Designing a minibinder for cotton cysteine dioxygenase

The target is a cysteine dioxygenase from Gossypium: MQMCIFCFPTSSVIPLHDHPEMTVFGKVLYGSLHVKSYDWIEPTCIRESTEPGCPQVRLARLVMDKVFTAPCRTSVLYPKSGGNLHCFTAVSPCAVLDVLAPPYREDLGRKCTYYIDYPFSTSGNGAQISNGKEEDYAWLAETETPDDLYMQPGVYVGPTIQV

The starting binder has 70 residues: KKYKVEIYFVNKEWKDVDIEQELSDEFFQAIEEVAKSQGDADDELLEKVDEYLDELAEELIKILRRLEKQ

Modelled complex:
């Protein structure tokens, strides 16, 4: 079990990322945090690009797209539910406590991977979706670890506190 | 039991600051029980975890305010 606090200036972002085989508890400590989250569609639905340089994408379902303002209840995400992939955007100066059970362990296959989301309609006709609307789905593509957010391999880089 | 809390400042001048927090065995067991449930934990267990995290949040907010003054 690992506990982390992320302190955000307004408009700062932790980009969309996953929590493979992890359960994560989130508690907004102060301020307001926008959370957009997804879970993968099962069975796995992947689309290959026919164009060079276009990424492979995997179908996900939107779980959450809302602002949490402290005080608020603890959120929980699980390996396959609760919005295992999420993106944090600070609406105000805010902080969130995350409890990771278990922590990321790249050597054990629990690596933090970052994604870009694309609208479901952008990729043309996808699989038939029986219980959702187009806006409830997205295609997610893997992307490079952000240079300005050092969370891998366990190195975190944020602004230095001015005294 | 003492527990490390890692603090990160997102996309701002950053300070690597770790603090220790004392947590009960009951808290740790509740976290593990929810994780093992795979989303099937009952509401009483989830509420108990939320109560533990509320108490922890009150203490962590005090610490964060002191760090901002430094």
């Amino acid at each position: 079990m690992q506990m982390c606090i992320f302190c955000f200036p307004t408009s700062s972002v932790i980009p969309l990322h996953d929590h493979p085989e992890m359960t994560v508890f989130g508690k907004v400590l102060y301020g307001s945090l926008h959370v957009k989250s997804y879970d993968w569609i099962e069975p796995t639905c992947i689309r290959e690009s026919t164009e060079p340089g276009c990424p492979q994408v995997r179908l996900a379902r939107l779980v959450m797209d809302k602002v949490f303002t402290a005080p608020c209840r603890t959120s929980v995400l699980y390996p396959k539910s609760g919005g295992n992939l999420h993106c944090f955007t600070a609406v105000s100066p805010c902080a969130v406590l995350d409890v990771l059970a278990p922590p990321y362990r790249e050597d054990l296959g629990r690596k933090c991977t970052y994604y870009i989301d694309y609208p479901f309609s952008t990729s043309g006709n996808g699989a038939q979706i029986s219980n959702g609307k187009e806006e409830d789905y997205a295609w997610l593509a893997e992307t490079e670890t952000p240079d300005d957010l050092y969370m891998q391999p366990g190195v975190y880089v944020g602004p230095t506190i001015q005294v | 039991k003492k527990y490390k809390v890692e603090i990160y400042f997102v996309n701002k001048e950053w300070k690597d600051v770790d603090i220790e927090q004392e947590l009960s065995d009951e808290f740790f067991q509740a976290i593990e029980e929810v994780a093992k449930s795979q989303g099937d934990a009952d509401d009483e267990l989830l509420e108990k975890v939320d109560e533990y995290l509320d108490e922890l949040a009150e203490e962590l907010i005090k610490i964060l305010r002191r760090l901002e003054k430094q």

Where do they meet? The binder's first strand pairs its backbone with target M3, I5 and C7. Its two helices cover a largely hydrophobic sheet that includes target F25, L29 and L97, with target K27 and R73 adding positive charge nearby. All structures and outcomes here are computed predictions, and none has been checked by experiment.

What happens with Y8->W in the binder's first strand and D50->N in its second helix? The design ranks about the same, so the start remains the running best. Tryptophan keeps the contacts with target C4 and F6 and adds M151. Neutral asparagine gives up salt bridges to target K27 and R73 but hydrogen-bonds to K27 and T74, which may compensate.

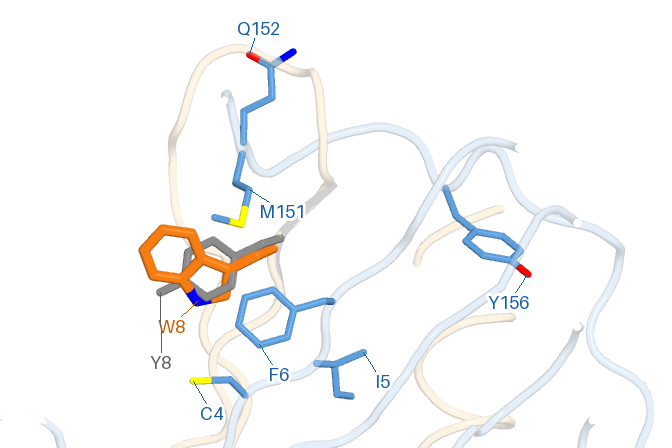
Y8->W near target C4, F6 and M151, with the old side chain gray, the new one orange and target residues blue. In every panel, a dashed line is a polar contact in that particular model; the text goes by what most predictions agree on, which may be fewer bonds.

What about K12->I in a loop and A57->I in the second helix? This step ranks worse. Residue 12 leaves target P9 for M3 and I5, while the enlarged residue 57 presses against target K27 and L29, and binder L56 loses target L97. The loop's new neighbors suggest a shifted pose, though either change could be responsible.

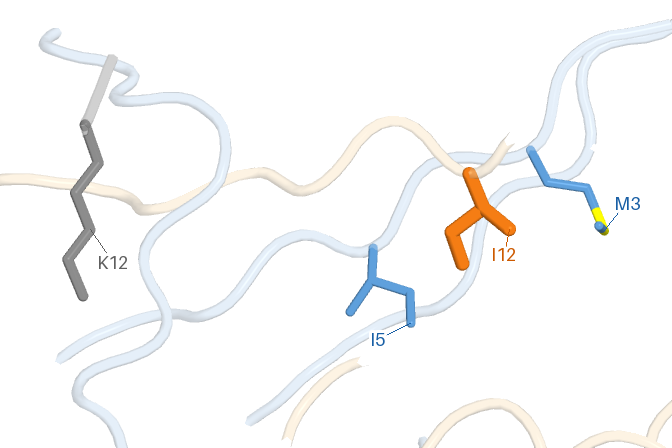
K12->I near target M3 and I5, with the old binder laid onto the new pose.

How do F9->V in the first strand and V49->M in the second helix fare? They come out level. Valine only grazes target C7, where the ring rested, while the longer methionine keeps target F25 and reaches T74. Binder K15 also gains a backbone hydrogen bond to target V155, so gains may offset losses.

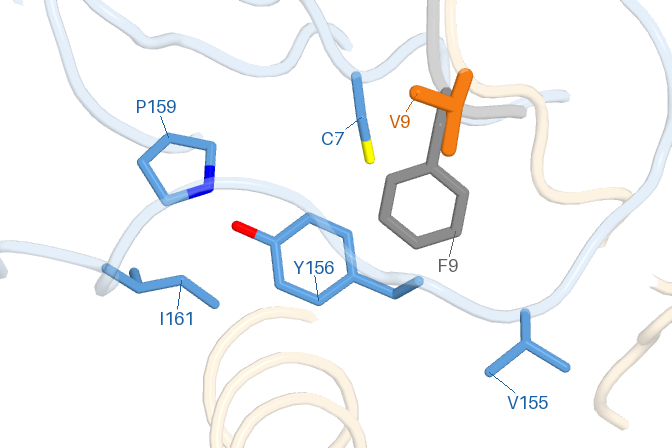
F9->V near target C7, V155 and Y156.

Do V5->L in the first strand and E68->Y in the second helix matter? The ranking hardly moves. Leucine meets target M3 and I5 just as valine does. Tyrosine preserves the hydrogen bond to target Y30 and also lies against it, with no evident benefit.

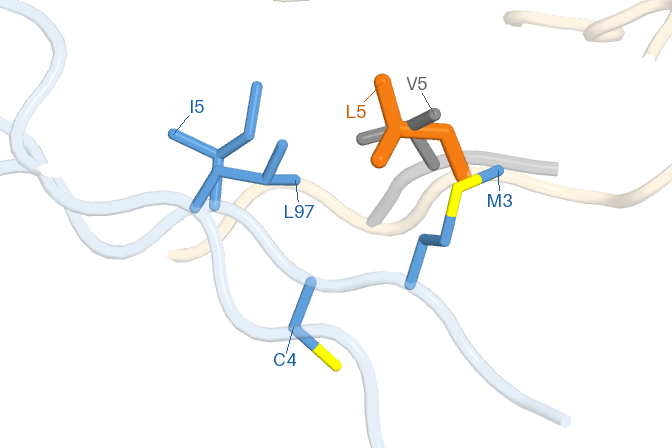
V5->L among target M3, C4, I5 and L97.

What follows from Y8->Q and, in the second helix, D54->G? The prediction is essentially unchanged. Glutamine maintains the strand pairing and the contact with target F6, exchanging target C4 for M151. Glycine removes a salt bridge to target K27, which therefore seems dispensable in this pair.

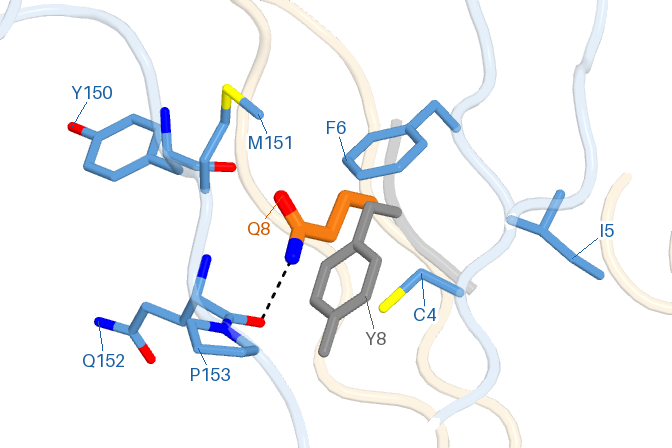
Y8->Q near target C4, F6 and M151.

Suppose F9->I comes with Q38->F, in the loop after the first helix: what then? The design ties with the running best. Isoleucine has only a marginal contact with target C7, while the new phenylalanine settles against target P79, where glutamine merely skirted Y78 and S81. One hydrophobic contact may be replacing another.

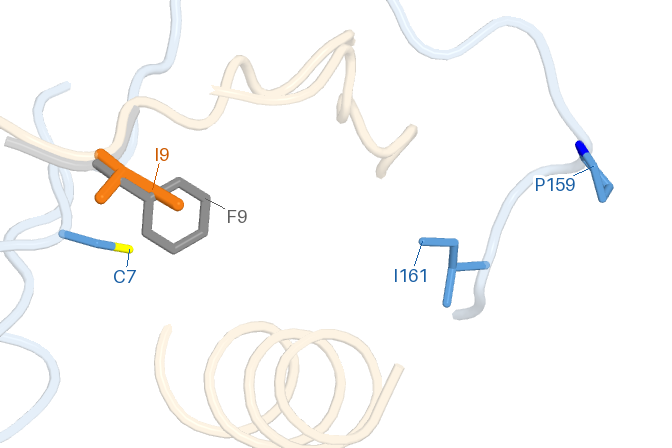
F9->I near target C7, P159 and I161.

Where do N11->H in a loop and L64->V in the second helix leave us? Behind in the prediction. Histidine turns a loose approach into contacts with target S12 and L149 and a hydrogen bond to the D148 backbone. Valine keeps target I5 and adds C7 and Y30. These added contacts do not explain the setback.

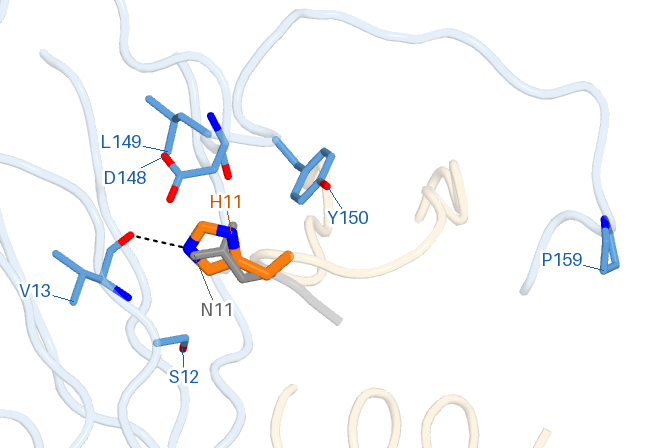
N11->H near target S12, D148 and L149.

What do E6->D in the first strand and L53->M in the second helix do? Together they rank about the same. The shorter acid retains the hydrogen bond to target Q2 and the strand pairing. Flexible methionine extends from target T74 to F25, K27, L97 and V99, while binder F27 loses target M1. Wider coverage need not mean a better rank.

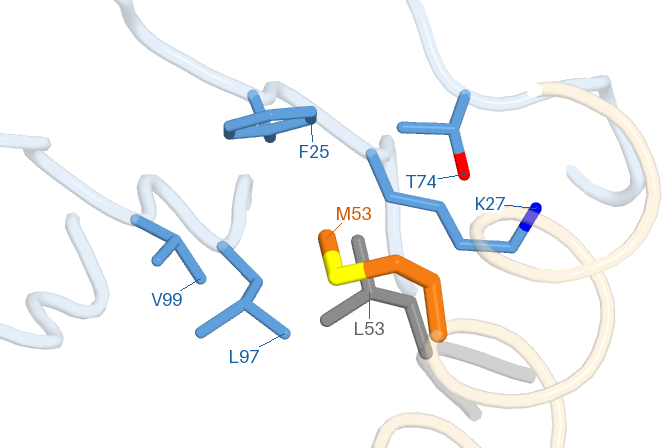
L53->M among target F25, K27, T74, L97 and V99.

And E6->W with F28->N in the first helix? Again there is no real difference. Tryptophan lies against target Q2 instead of hydrogen-bonding to it, and asparagine nearly abandons the ring's contact with target M1. Residue 6 keeps its backbone bonds, which may matter more than its side chain.

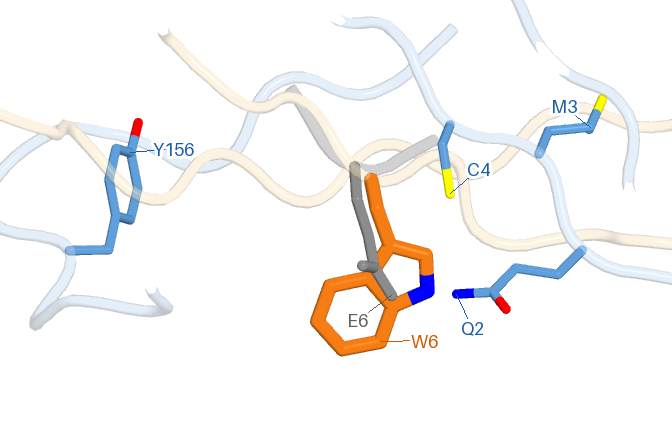
E6->W near target Q2, M3 and C4.

How does F9->I fare alongside Q70->N at the binder's tail? It comes out even. Isoleucine again loosens the contact with target C7, and neither amide at position 70 steadily meets the target. Binder V10 gains target S12, and binder E68 loses its hydrogen bond to target Y30. The ring at position 9 appears optional.

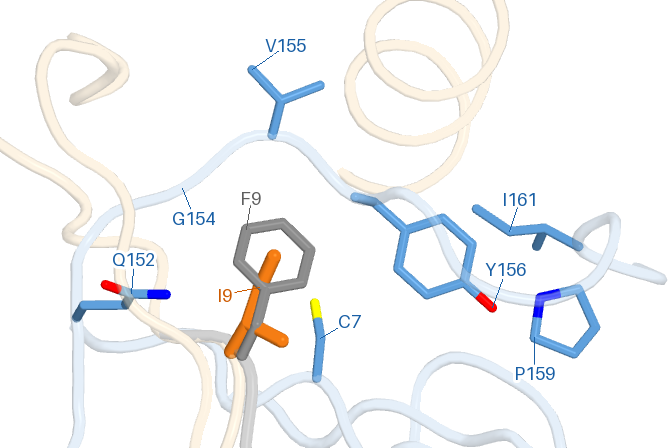
F9->I near target C7, Q152 and Y156.

What comes of F28->W and L56->I, one in each helix? The rank holds steady. The larger ring spans target M1 and M3 rather than M1 alone, and residue 56 moves from target L97 to M3. Binder Y3, L23 and F27 lose contacts with these methionines, suggesting that packing is simply redistributed.

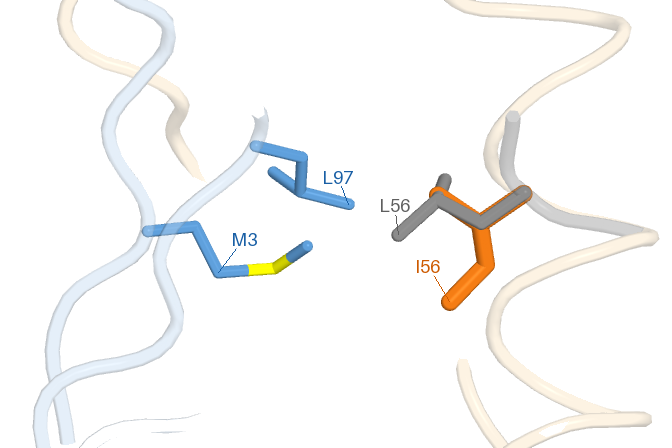
L56->I near target M3 and L97.

What if the second helix takes I61->L and L64->R? The pair is expected to hurt. Residue 61 keeps target L29 and adds Y30, but residue 64 leaves target I5 for Y30, and binder E68 loses its hydrogen bond there. A charged group plausibly suits this hydrophobic patch poorly, although the step does not isolate it.

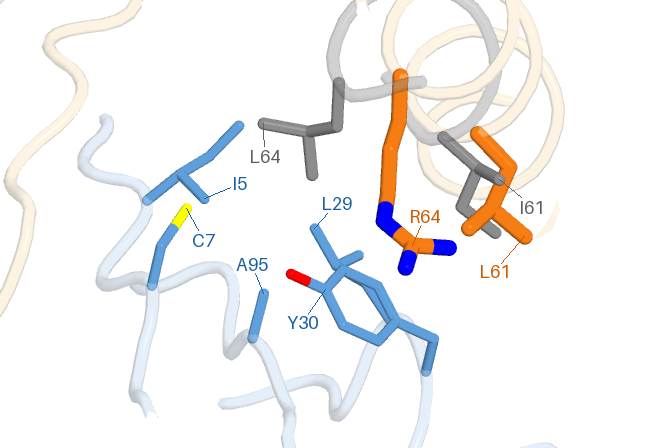
L64->R and I61->L near target I5, C7, L29 and Y30.

How about V5->I in the first strand and V10->I just beyond it? This design ranks better and becomes the running best. Residue 5 still meets target M3 and I5. Residue 10 keeps its backbone bond to target C7 and its contacts with F8 and I14, and now also nestles against C7 and M151. Elsewhere, binder Q21 gains target V163. Isoleucine adds a carbon while retaining the branching that suits strands, so it may fill space without disturbing the pairing. The credit belongs to the two changes together.

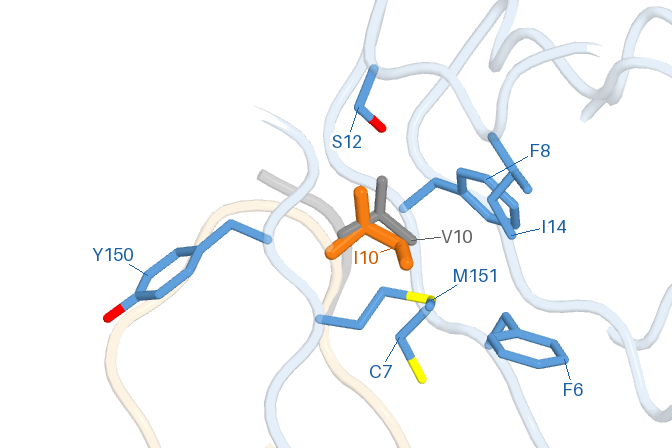
V10->I among target C7, F8, I14 and M151.

From this new base, what do Q38->D and, in the second helix, I63->Q bring? No appreciable shift. Aspartate stays on the fringe near target Y78, as glutamine does. Residue 63 loses its hydrophobic contact with target I161, which seems to count for little.

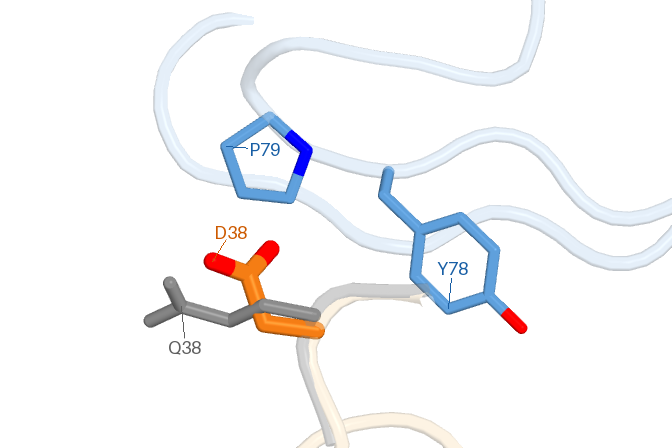
Q38->D near target Y78 and P79.

Do Y3->R in the first strand and I19->V in the second alter the picture? They rank alongside the running best. Arginine keeps the contact with target M1, perhaps through its hydrocarbon stem, while the shorter valine lets go of target Y156 at no apparent cost.

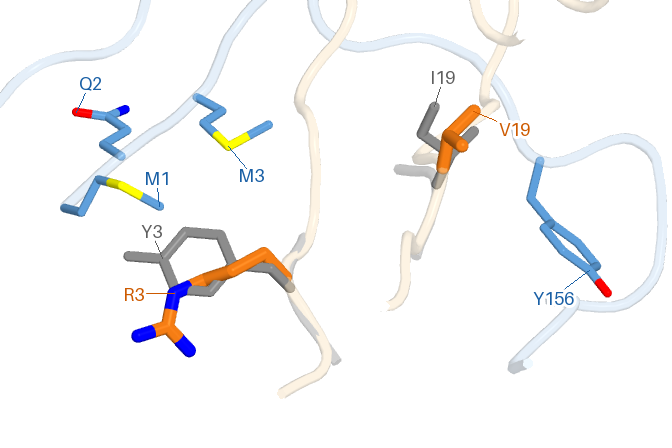
Y3->R and I19->V near target M1, M3 and Y156.

What is the effect of E6->T with D16->R in the second strand? They come out ahead, and both join the running best. Threonine loses the hydrogen bond to target Q2 but retains the backbone bonds to M3 and I5. Arginine, like aspartate, only brushes the target around G154, and binder I10 loses target M151. The contacts offer no clear explanation. Threonine's preference for strands might contribute, as might the shift toward positive charge, but neither change is tested alone.

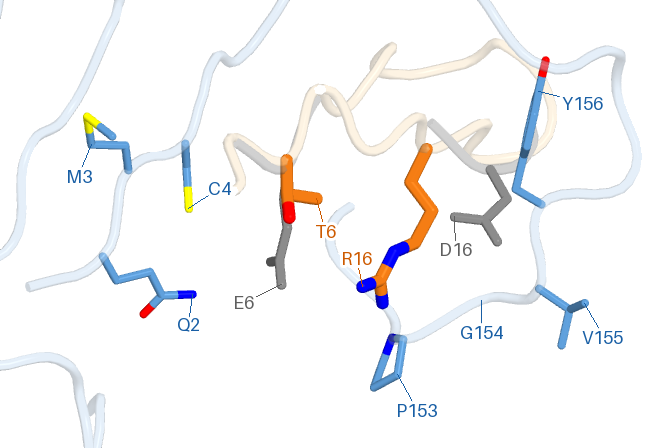
E6->T and D16->R near target Q2, M3, G154 and V155.

What if the second strand takes V17->R and E20->P? The result ranks worse, and both are dropped. Residue 17 trades target Y156 for G154 and V155. Residue 20, previously without steady contact, meets target Y156 and T160 and forms a backbone bond to I161. Binder L64, however, loses target C7. That loss or proline's constraint on the strand could outweigh the additions.

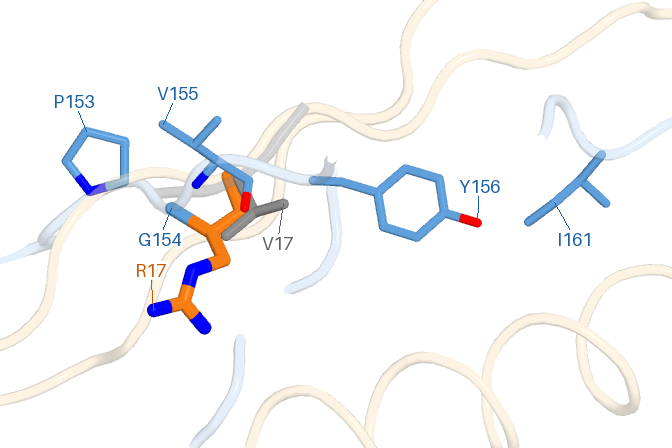
V17->R near target G154, V155 and Y156.

And what of E22->L in the second strand and E59->K in the second helix? The prediction stays about where it is. Neither position holds a lasting contact with the target before or after, which fits the lack of effect.

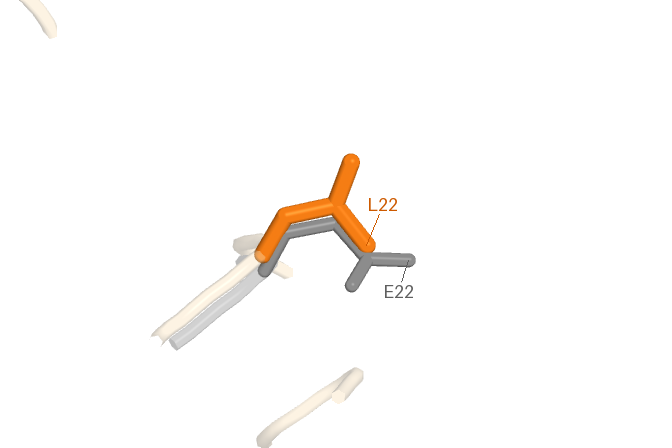
E22->L, with no target residue close enough to be drawn.

The best design overall ranks better than the start and carries V5->I, E6->T, V10->I and D16->R: KKYKITIYFINKEWKRVDIEQELSDEFFQAIEEVAKSQGDADDELLEKVDEYLDELAEELIKILRRLEKQ

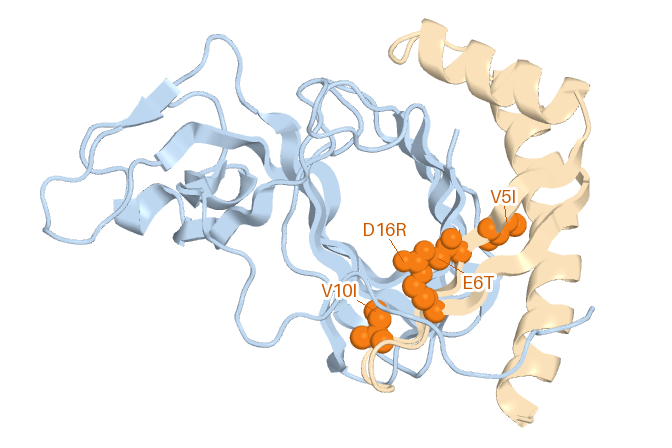
The final complex, with the target pale blue, the binder pale orange and the changed side chains as orange spheres.

So what does this target want? The predictions favor a strand whose positions 6, 8 and 10 pair through their backbones with target M3, I5 and C7. They favor isoleucines together at binder positions 5 and 10, the first against target M3 and I5, the second against F6, C7, F8 and I14. They also favor threonine at 6 combined with arginine at 16, while positions 8 and 9 tolerate losing their rings.

On the helices, the favored design keeps hydrophobic I31, V34 and V49 over target F25, L56 and L60 over target L97, and I61 and L64 over target L29, I5 and C7. Binder D50 supplies polar bonds to target K27 and T74, a role asparagine can also fill. The predictions argue for keeping leucine at 64, and against isoleucines at 12 and 57 or arginine at 17 with proline at 20, though each warning rests on paired changes. Every design that falls behind also gains contacts, so added contact alone is a poor guide to what the predictions favor.